User: What surface does this nanobody cover on its target, a ParB/Sulfiredoxin domain-containing protein from Glycomycetaceae?

Target: MTDYIEQWFYDITPVRRLPTPDELERPDCMVRGISGLRRAWRQRRPTGPKLCCWYHDGSWEDASQIAIGLVEEVTTAGHSGEDLIDAMRDAVRGRGLLGWTDKAVRSLLVGGEPICIGSTADWNNGERYYVGGRHRALAMMQQGVRRTVTMRLELLDSDTGDLIRD

Starting binder: QVQLQESGGGLVQPGGSLRLSCAASGSTISKNTLGWYRQAPGKQRELVAAIFISGFAHYADSVKGRFTISRDNAKNTVYLQMNSLKPEDTAVYYCTALNRLTKEAYWGQGTQVTVSS

Here is the predicted structure of the unmutated complex.
């Protein structure tokens, strides 16, 4: 039996490639709670004050583009492993983001719950599922975001440091 | 071989709390992803929570904010703290241990949780 460790990695991911969120309990505001018009409202981009929820309070395209730039910056600098998360935290801080955008970018990169798709055939027969980030992914889909940042928790051989792939 | 034994289930009123424990024997579970599934009568078994060897925890949307999974590798035990319980949480709860490399999975026998007035 090979010993292994787990490490986080960042991916730049086309939003269209993410699974459709299922078994989602959403705040009423994401579906607006109005029968008959729900689909049309999901295709709109909220621009006003807090009429619904945090997930709709800002531009996920803007947050995603900032997050992508930060991933490219940090990985180009050669950070990996535990150093990667700490370097990312510093990079986010250095951007001096404010308000909703700061919170959204942090939630993608350095928060406790990234957008993360389970790729393991653990106990789900290889089906992909959201480990985290269902609401943000849905908001991104509703807003037509093309690419965003996701994270994956991969297995590495503890002796060689090589990534273990199925 | 890992053997898992759940405890802590029972009858509780809505809004109440329970803490489930799952003790493992036969082998250490420090290299296993640990989890809790539940199954209500007539429904498919569903994942409630999982905790990875890194300590990262995942929760089903229906329990997020109310349930907390934790592990104590020194005691070879995984816990599920369940707060703000609802009648919908009524189910048999199963402890699981999964080796993500070999794909071997072990299951406990289950413990009943009933949330009723």
């Amino acid at each position: 039996m090979t010993d292994y460790i787990e490490q986080w990695f960042y991916d730049i991911t086309p939003v269209r490639r993410l699974p459709t969120p299922d078994e989602l309990e959403r705040p009423d505001c994401m579906v607006r709670g109005i029968s008959g018009l729900r689909r049309a409202w999901r295709q709109r981009r909220p621009t006003g004050p807090k009429l619904c929820c945090w997930y709709h309070d800002g531009s996920w395209e803007d947050a995603s583009q900032i997050a992508i730039g930060l991933v490219e910056e940090v990985t180009t600098a050669g950070h990996s492993g535990e150093d990667l998360i700490d370097a990312m935290r510093d990079a986010v801080r250095g951007r001096g983001l404010l308000g909703w955008t700061d919170k959204a970018v942090r939630s993608l990169l350095v928060g406790g719950e990234p957008i993360c798709i389970g790729s393991t055939a653990d106990w789900n027969n290889g089906e992909r599922y959201y480990v985290g980030g269902r609401h943000r992914a849905l908001a991104m889909m509703q807003q037509g975001v093309r690419r965003t940042v996701t994270m994956r928790l991969e297995l590495l051989d503890s002796d060689t440091g090589d990534l273990i792939r199925d | 071989q890992v053997q898992l034994q759940e405890s802590g289930g029972g009858l509780v009123q809505p809004g109440g709390s329970l803490r489930l424990s799952c003790a493992a024997s036969g082998s250490t579970i420090s290299k296993n992803t640990l989890g809790w599934y539940r199954q209500a009568p007539g429904k498919q078994r569903e994942l409630v929570a999982a905790i990875f060897i890194s300590g990262f925890a995942h929760y089903a949307d229906s329990v997020k904010g109310r349930f907390t999974i934790s592990r104590d590798n020194a005691k070879n035990t995984v816990y599920l703290q369940m707060n703000s319980l609802k009648p919908e949480d009524t189910a048999v709860y199963y402890c699981t241990a999964l080796n993500r490399l070999t794909k071997e999975a072990y299951w406990g026998q289950g413990t009943q949780v009933t949330v009723s007035s």

Model: It covers strands bearing target Y4, E6, W8, V131 and L153, mainly through its CDR2 and CDR3 loops, while binder T33, Y37, L47 and A50 gather around W123 in a target loop. All structures and outcomes here come from comparing computed models of the interface, and none is measured.

User: Binder F56 rests against target W8, P114 and V131, and binder L101 against target Y4 and I164. Do F56L and L101Y make a better binder?

Model: No, a far worse one is predicted. The model cannot place this variant reliably, so neither mutation can be singled out. The starting design remains the running best.

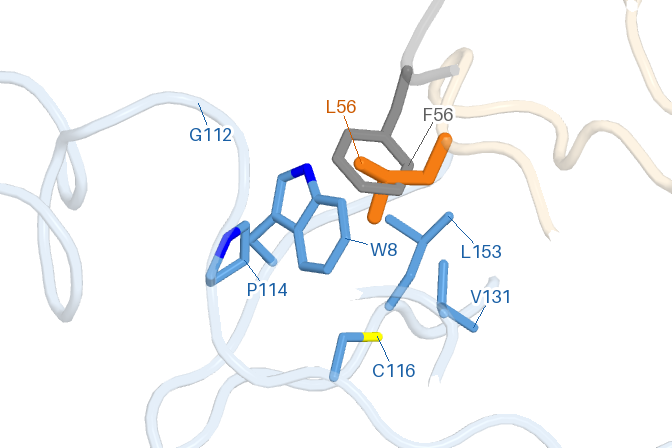
F56L is shown near target W8, P114 and V131, with the old side chain gray, the new one orange and target residues blue. In every panel, a dashed line is a polar contact in that particular model; some don't hold up in repeat predictions, and the text doesn't count them.

User: Binder S54 hydrogen-bonds to target E6 through both backbone and side chain. Is S54V favourable?

Model: Yes, it is predicted to be favourable, and joins the running best. Valine gives up the side-chain bond but keeps the backbone one and reaches target L153, while binder F52 gains contact with target W123. Nonpolar packing seems worth more here than the hydroxyl.

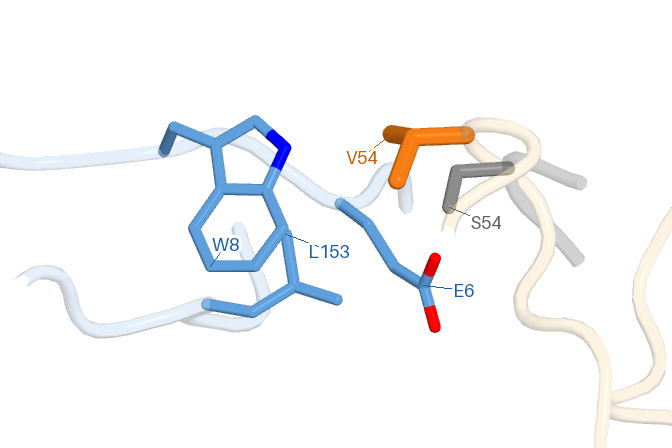
S54V is shown with target E6, W8 and L153.

User: Binder F56 now also meets target G112 and E113, and binder L98 grazes target D122. Should I expect F56L with L98M to boost binding?

Model: No, expect a decline, so neither is kept. No dependable complex emerges. Leucine may cover less of the patch around target W8 than an aromatic ring does, though L98M could also contribute.

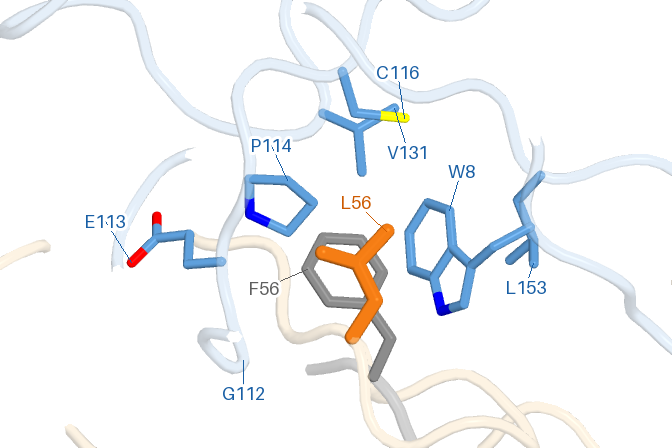
F56L is shown among target W8, G112, E113, P114 and V131.

User: Binder A50 touches target W123, and binder F52 touches target E6, W123 and L153. Binder R100 forms a salt bridge with target E6 and hydrogen bonds with target Y4 and L153. Does the A50D, F52L, R100K variant outperform the running best?

Model: No, it is predicted to underperform badly, with no clear binding position, and is dropped. A charge beside tryptophan, a lost ring and lysine's more limited hydrogen bonding are all possible costs.

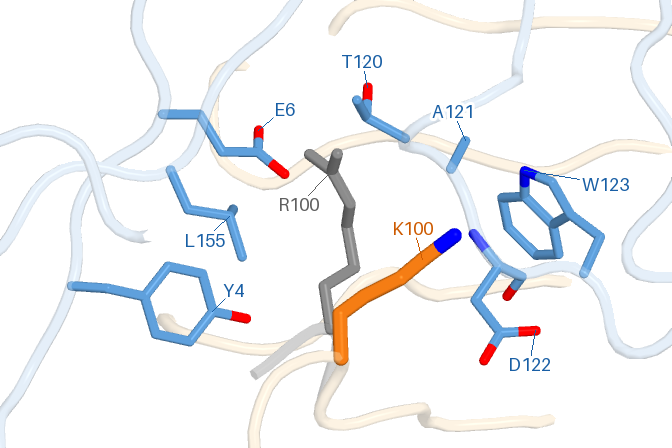
R100K is overlaid on the earlier design's pose, near target Y4, E6 and L155.

User: What about F56I, L98I and L101F, where the old residues meet the target's W8 patch, D122 (faintly), and Y4 and I164, respectively? Do they make a better binder?

Model: No, a much worse one in the prediction, so the running best stands. Its placement is too uncertain to show which change of shape matters, but keeping all three positions hydrophobic is apparently not enough.

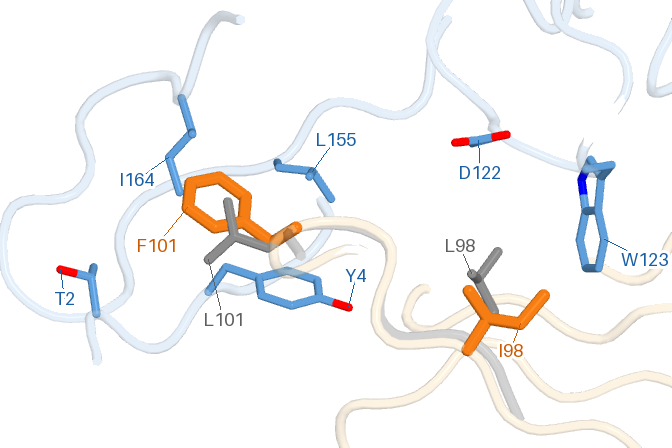
L101F and L98I are overlaid on the earlier design's pose, near target Y4, D122, W123 and I164.

User: Binder F52 lies against target E6, W123 and L153, and binder L101 against target Y4 and I164. Is F52W with L101T a favourable change?

Model: No, it is computed to be strongly unfavourable and is set aside. Threonine may be too short to reach leucine's partners, but without a trustworthy structure or separate mutations, that is a guess.

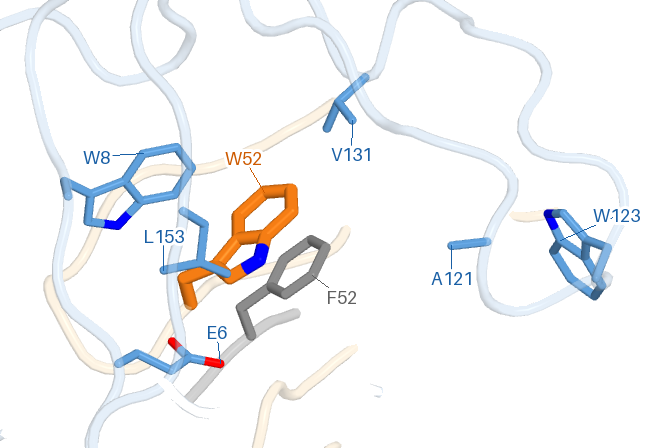
F52W is shown with target E6, W123, V131 and L153.

User: Binder L34 has no steady target contact, whereas F56 covers target W8 and binder R100 pairs with target E6. Should I expect a boost from L34Q, F56D and R100K?

Model: No, expect a steep decline, and none carries forward. The model finds no convincing fit. Aspartate probably suits the largely nonpolar patch poorly, and glutamine might disturb the nanobody's core, but their effects cannot be separated from lysine's.

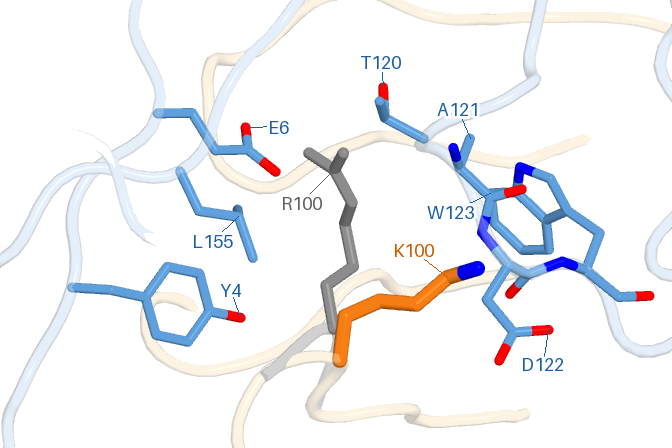
R100K is superimposed on the earlier design's pose, beside target Y4, E6 and L155.

User: Binder I53 contacts target Y4 and E6, with a backbone hydrogen bond to the latter, while binder A105 has no stable partner. Is it correct that I53M with A105Q outperforms the running best?

Model: Yes, it is predicted to, and both are kept. M53 retains isoleucine's contacts, and Q105 makes no lasting ones. Elsewhere, binder K31 gains a hydrogen bond to the target Y4 backbone and binder D61 engages target L24 and E25, while binder R100 loses its backbone bond to target Y4. The binder may settle differently, since contacts at the mutated positions don't explain the gain.

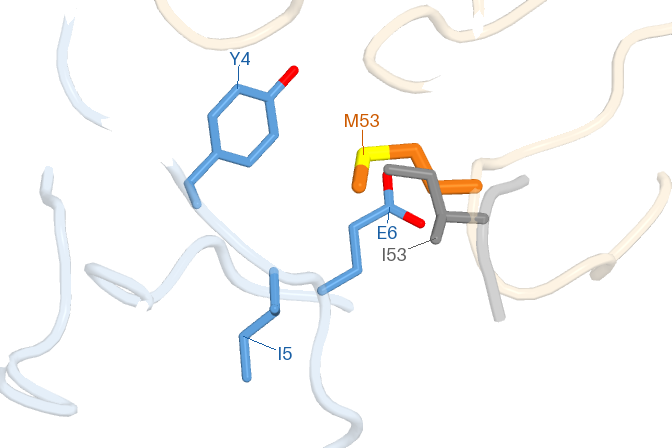
I53M is shown with target Y4, I5 and E6.

User: On the binder, N32 has no steady contact, N99 brushes target Y4, and L101 touches target T2, Y4 and I164. Do N32Y, N99W and L101R make a better binder?

Model: Yes, in the prediction they do, and all three carry forward. Y32 only skims target M1, but W99 lies against target M1, T2 and Y4 and hydrogen-bonds to the T2 backbone. R101 keeps leucine's partners, adding a hydrogen bond to the target D3 backbone and a salt bridge with target D157. Binder R100 also regains its bond to target Y4. A broad ring and a long, charge-tipped chain plausibly hold the target's N-terminal stretch better, though no mutation earns the credit alone.

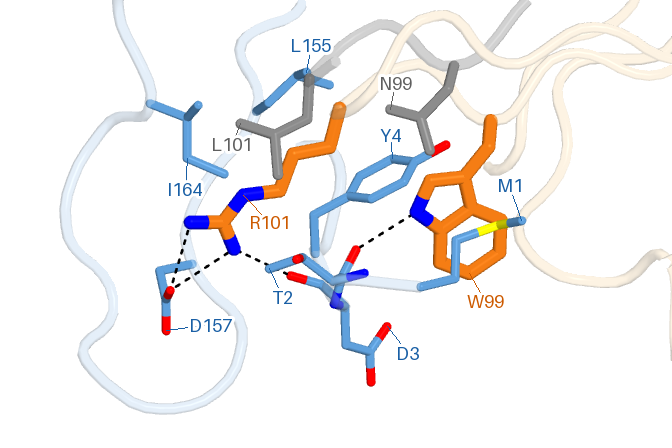
L101R and N99W are shown with target M1, T2, D3, Y4 and D157.

User: Binder H58 hydrogen-bonds to the backbone of target V131, and binder R100 engages target Y4, E6, L153 and L155. Are H58F and R100F favourable together?

Model: No, they are predicted to be highly unfavourable and are discarded. No reliable arrangement appears, perhaps because phenylalanine can supply neither the side-chain hydrogen bonds nor the salt bridge.

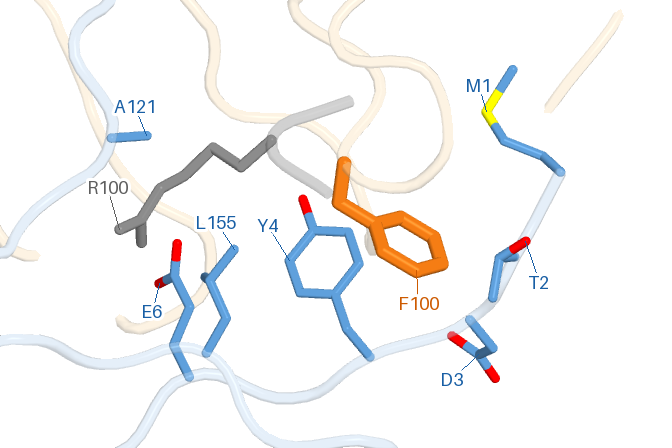
R100F is overlaid on the earlier design's pose, near target Y4, E6 and L155.

User: Binder V54 touches target E6, W8 and L153, and binder F56 spans target W8, G112 to P114, and V131. Should V54I with F56I boost binding?

Model: No, expect a large decline, leaving the running best unchanged. I54 meets target W8 and I85 but loses L153 and the backbone bond to E6. I56 touches target W8, P114 and M151 but loses V131. Binder M53 also leaves target Y4 and I5, suggesting that these side chains together pull CDR2 away from that strand.

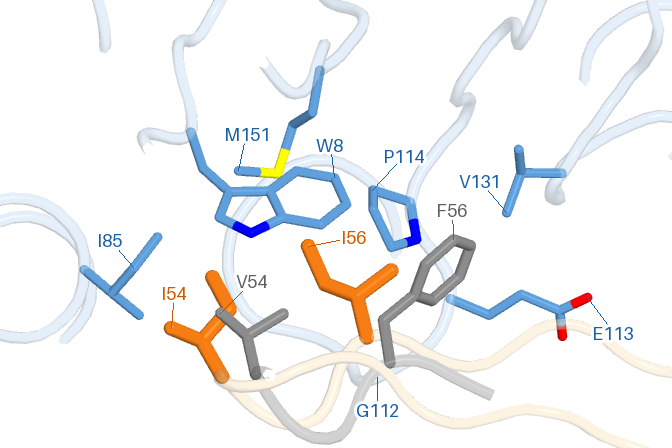
F56I and V54I are shown with target W8, I85, P114, V131 and M151.

User: R100Y alone replaces the arginine paired with target E6. Does this variant outperform the running best?

Model: No, it is predicted to fall far short, with no credible docking, so arginine stays. This isolates binder position 100: even a ring that can hydrogen-bond seems a poor substitute for a positive charge beside target E6.

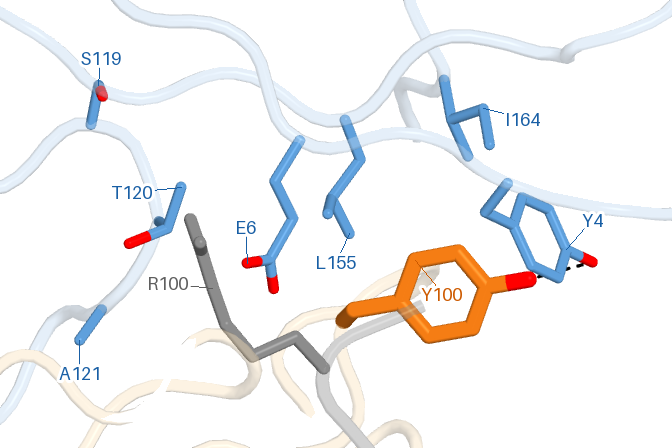
R100Y is shown with target Y4, E6 and L155.

User: Binder Y106 makes only glancing contact with target M1. Does Y106R make a better binder?

Model: No, the modelled variant is far worse and cannot be positioned with confidence, so tyrosine stays. That faint contact doesn't explain the loss. The ring might instead support the shape of CDR3.

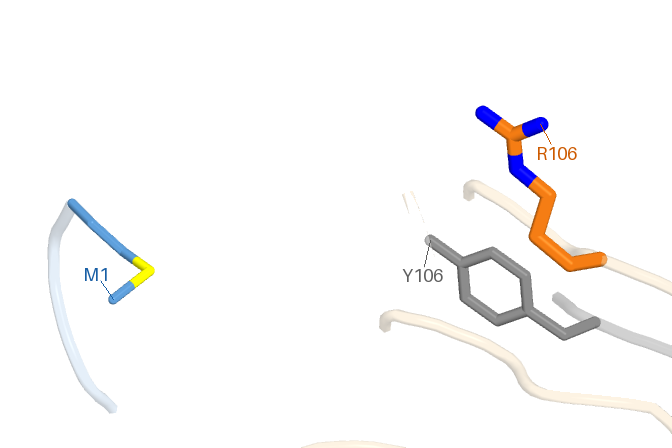
Y106R is shown with target M1.

User: Binder F52 now contacts target E6, V131 and L153, and binder H58 bonds to the target V131 backbone. Is F52W with H58Y favourable?

Model: Yes, the prediction is favourable, making this the running best. W52 keeps the same partners, while Y58 loses the hydrogen bond but lies against target Y129 as well as V131. Binder A50 loses contact with target W123. Broader aromatic packing may outweigh those losses. F52W also appears in the poor variant with L101T, so its companions or the surrounding sequence seem to matter.

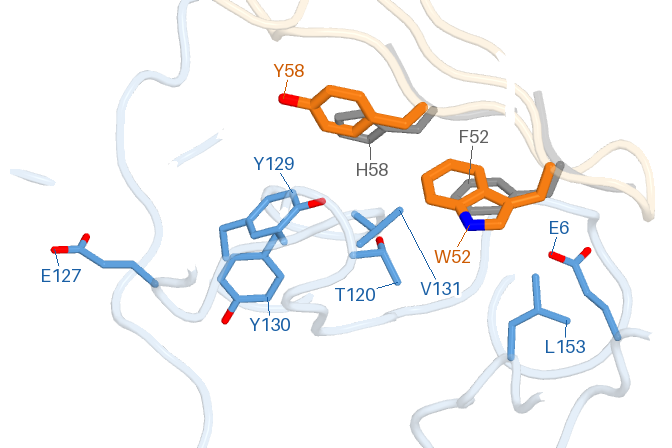
F52W and H58Y are shown with target E6, Y129, V131 and L153.

User: Binder A57 has no steady contact, binder W99 holds target T2 and Y4, and binder R101 bonds to target D3 and D157. Should I expect a boost from A57T, W99N and R101Y?

Model: No, expect a decline, so they are not kept. T57 finds no lasting partner, N99 only hydrogen-bonds to target Y4, and Y101 touches target Y4 and I164. Losing the links to target T2, D3 and D157 is the likely cost, though the mutations' shares are unknown.

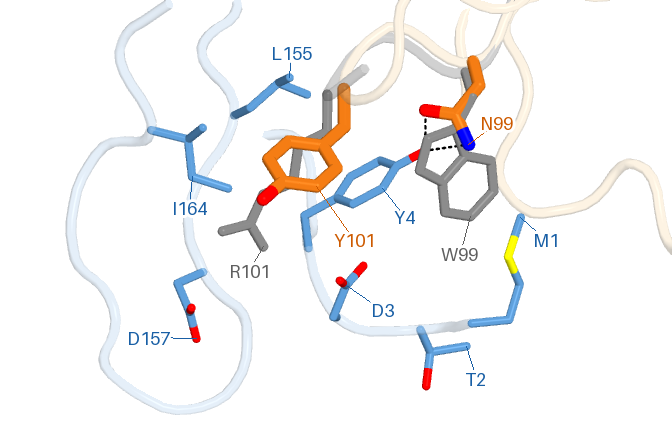
R101Y and W99N are shown with target T2, D3, Y4, D157 and I164.

User: Which design is best overall?

Model: The one carrying N32Y, F52W, I53M, S54V, H58Y, N99W, L101R and A105Q. Its predicted binding is far better than the starting design's, with moderate confidence in the modelled interface.

Final binder: QVQLQESGGGLVQPGGSLRLSCAASGSTISKYTLGWYRQAPGKQRELVAAIWMVGFAYYADSVKGRFTISRDNAKNTVYLQMNSLKPEDTAVYYCTALWRRTKEQYWGQGTQVTVSS

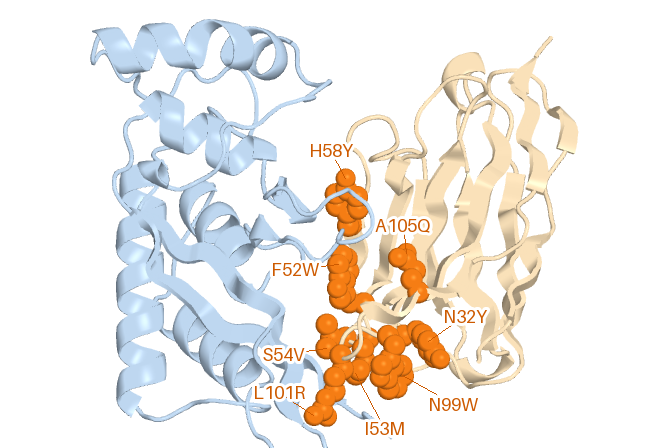
The whole final complex is shown with the target pale blue, the binder pale orange and side chains that differ from the start as orange spheres.

User: What does this target want from a binder?

Model: In CDR2, the predictions favour backbone hydrogen bonds from binder positions 53 and 54 to target E6, with a compact valine at 54 reaching target L153. They favour aromatics at binder 52, 56 and 58, over target W8, Y129, V131 and L153, while binder T33, Y37 and L47 surround target W123.

In CDR3, they favour arginine at 100 for target E6 and, on evidence from combined mutations, tryptophan at 99 against target T2 and Y4 with arginine at 101 for target D157.

They argue against an aromatic at binder 100, arginine at 106, and isoleucines at 54 and 56 together. Every variant replacing binder F56 also fares worse, always alongside other mutations, so keeping that ring is the cautious choice.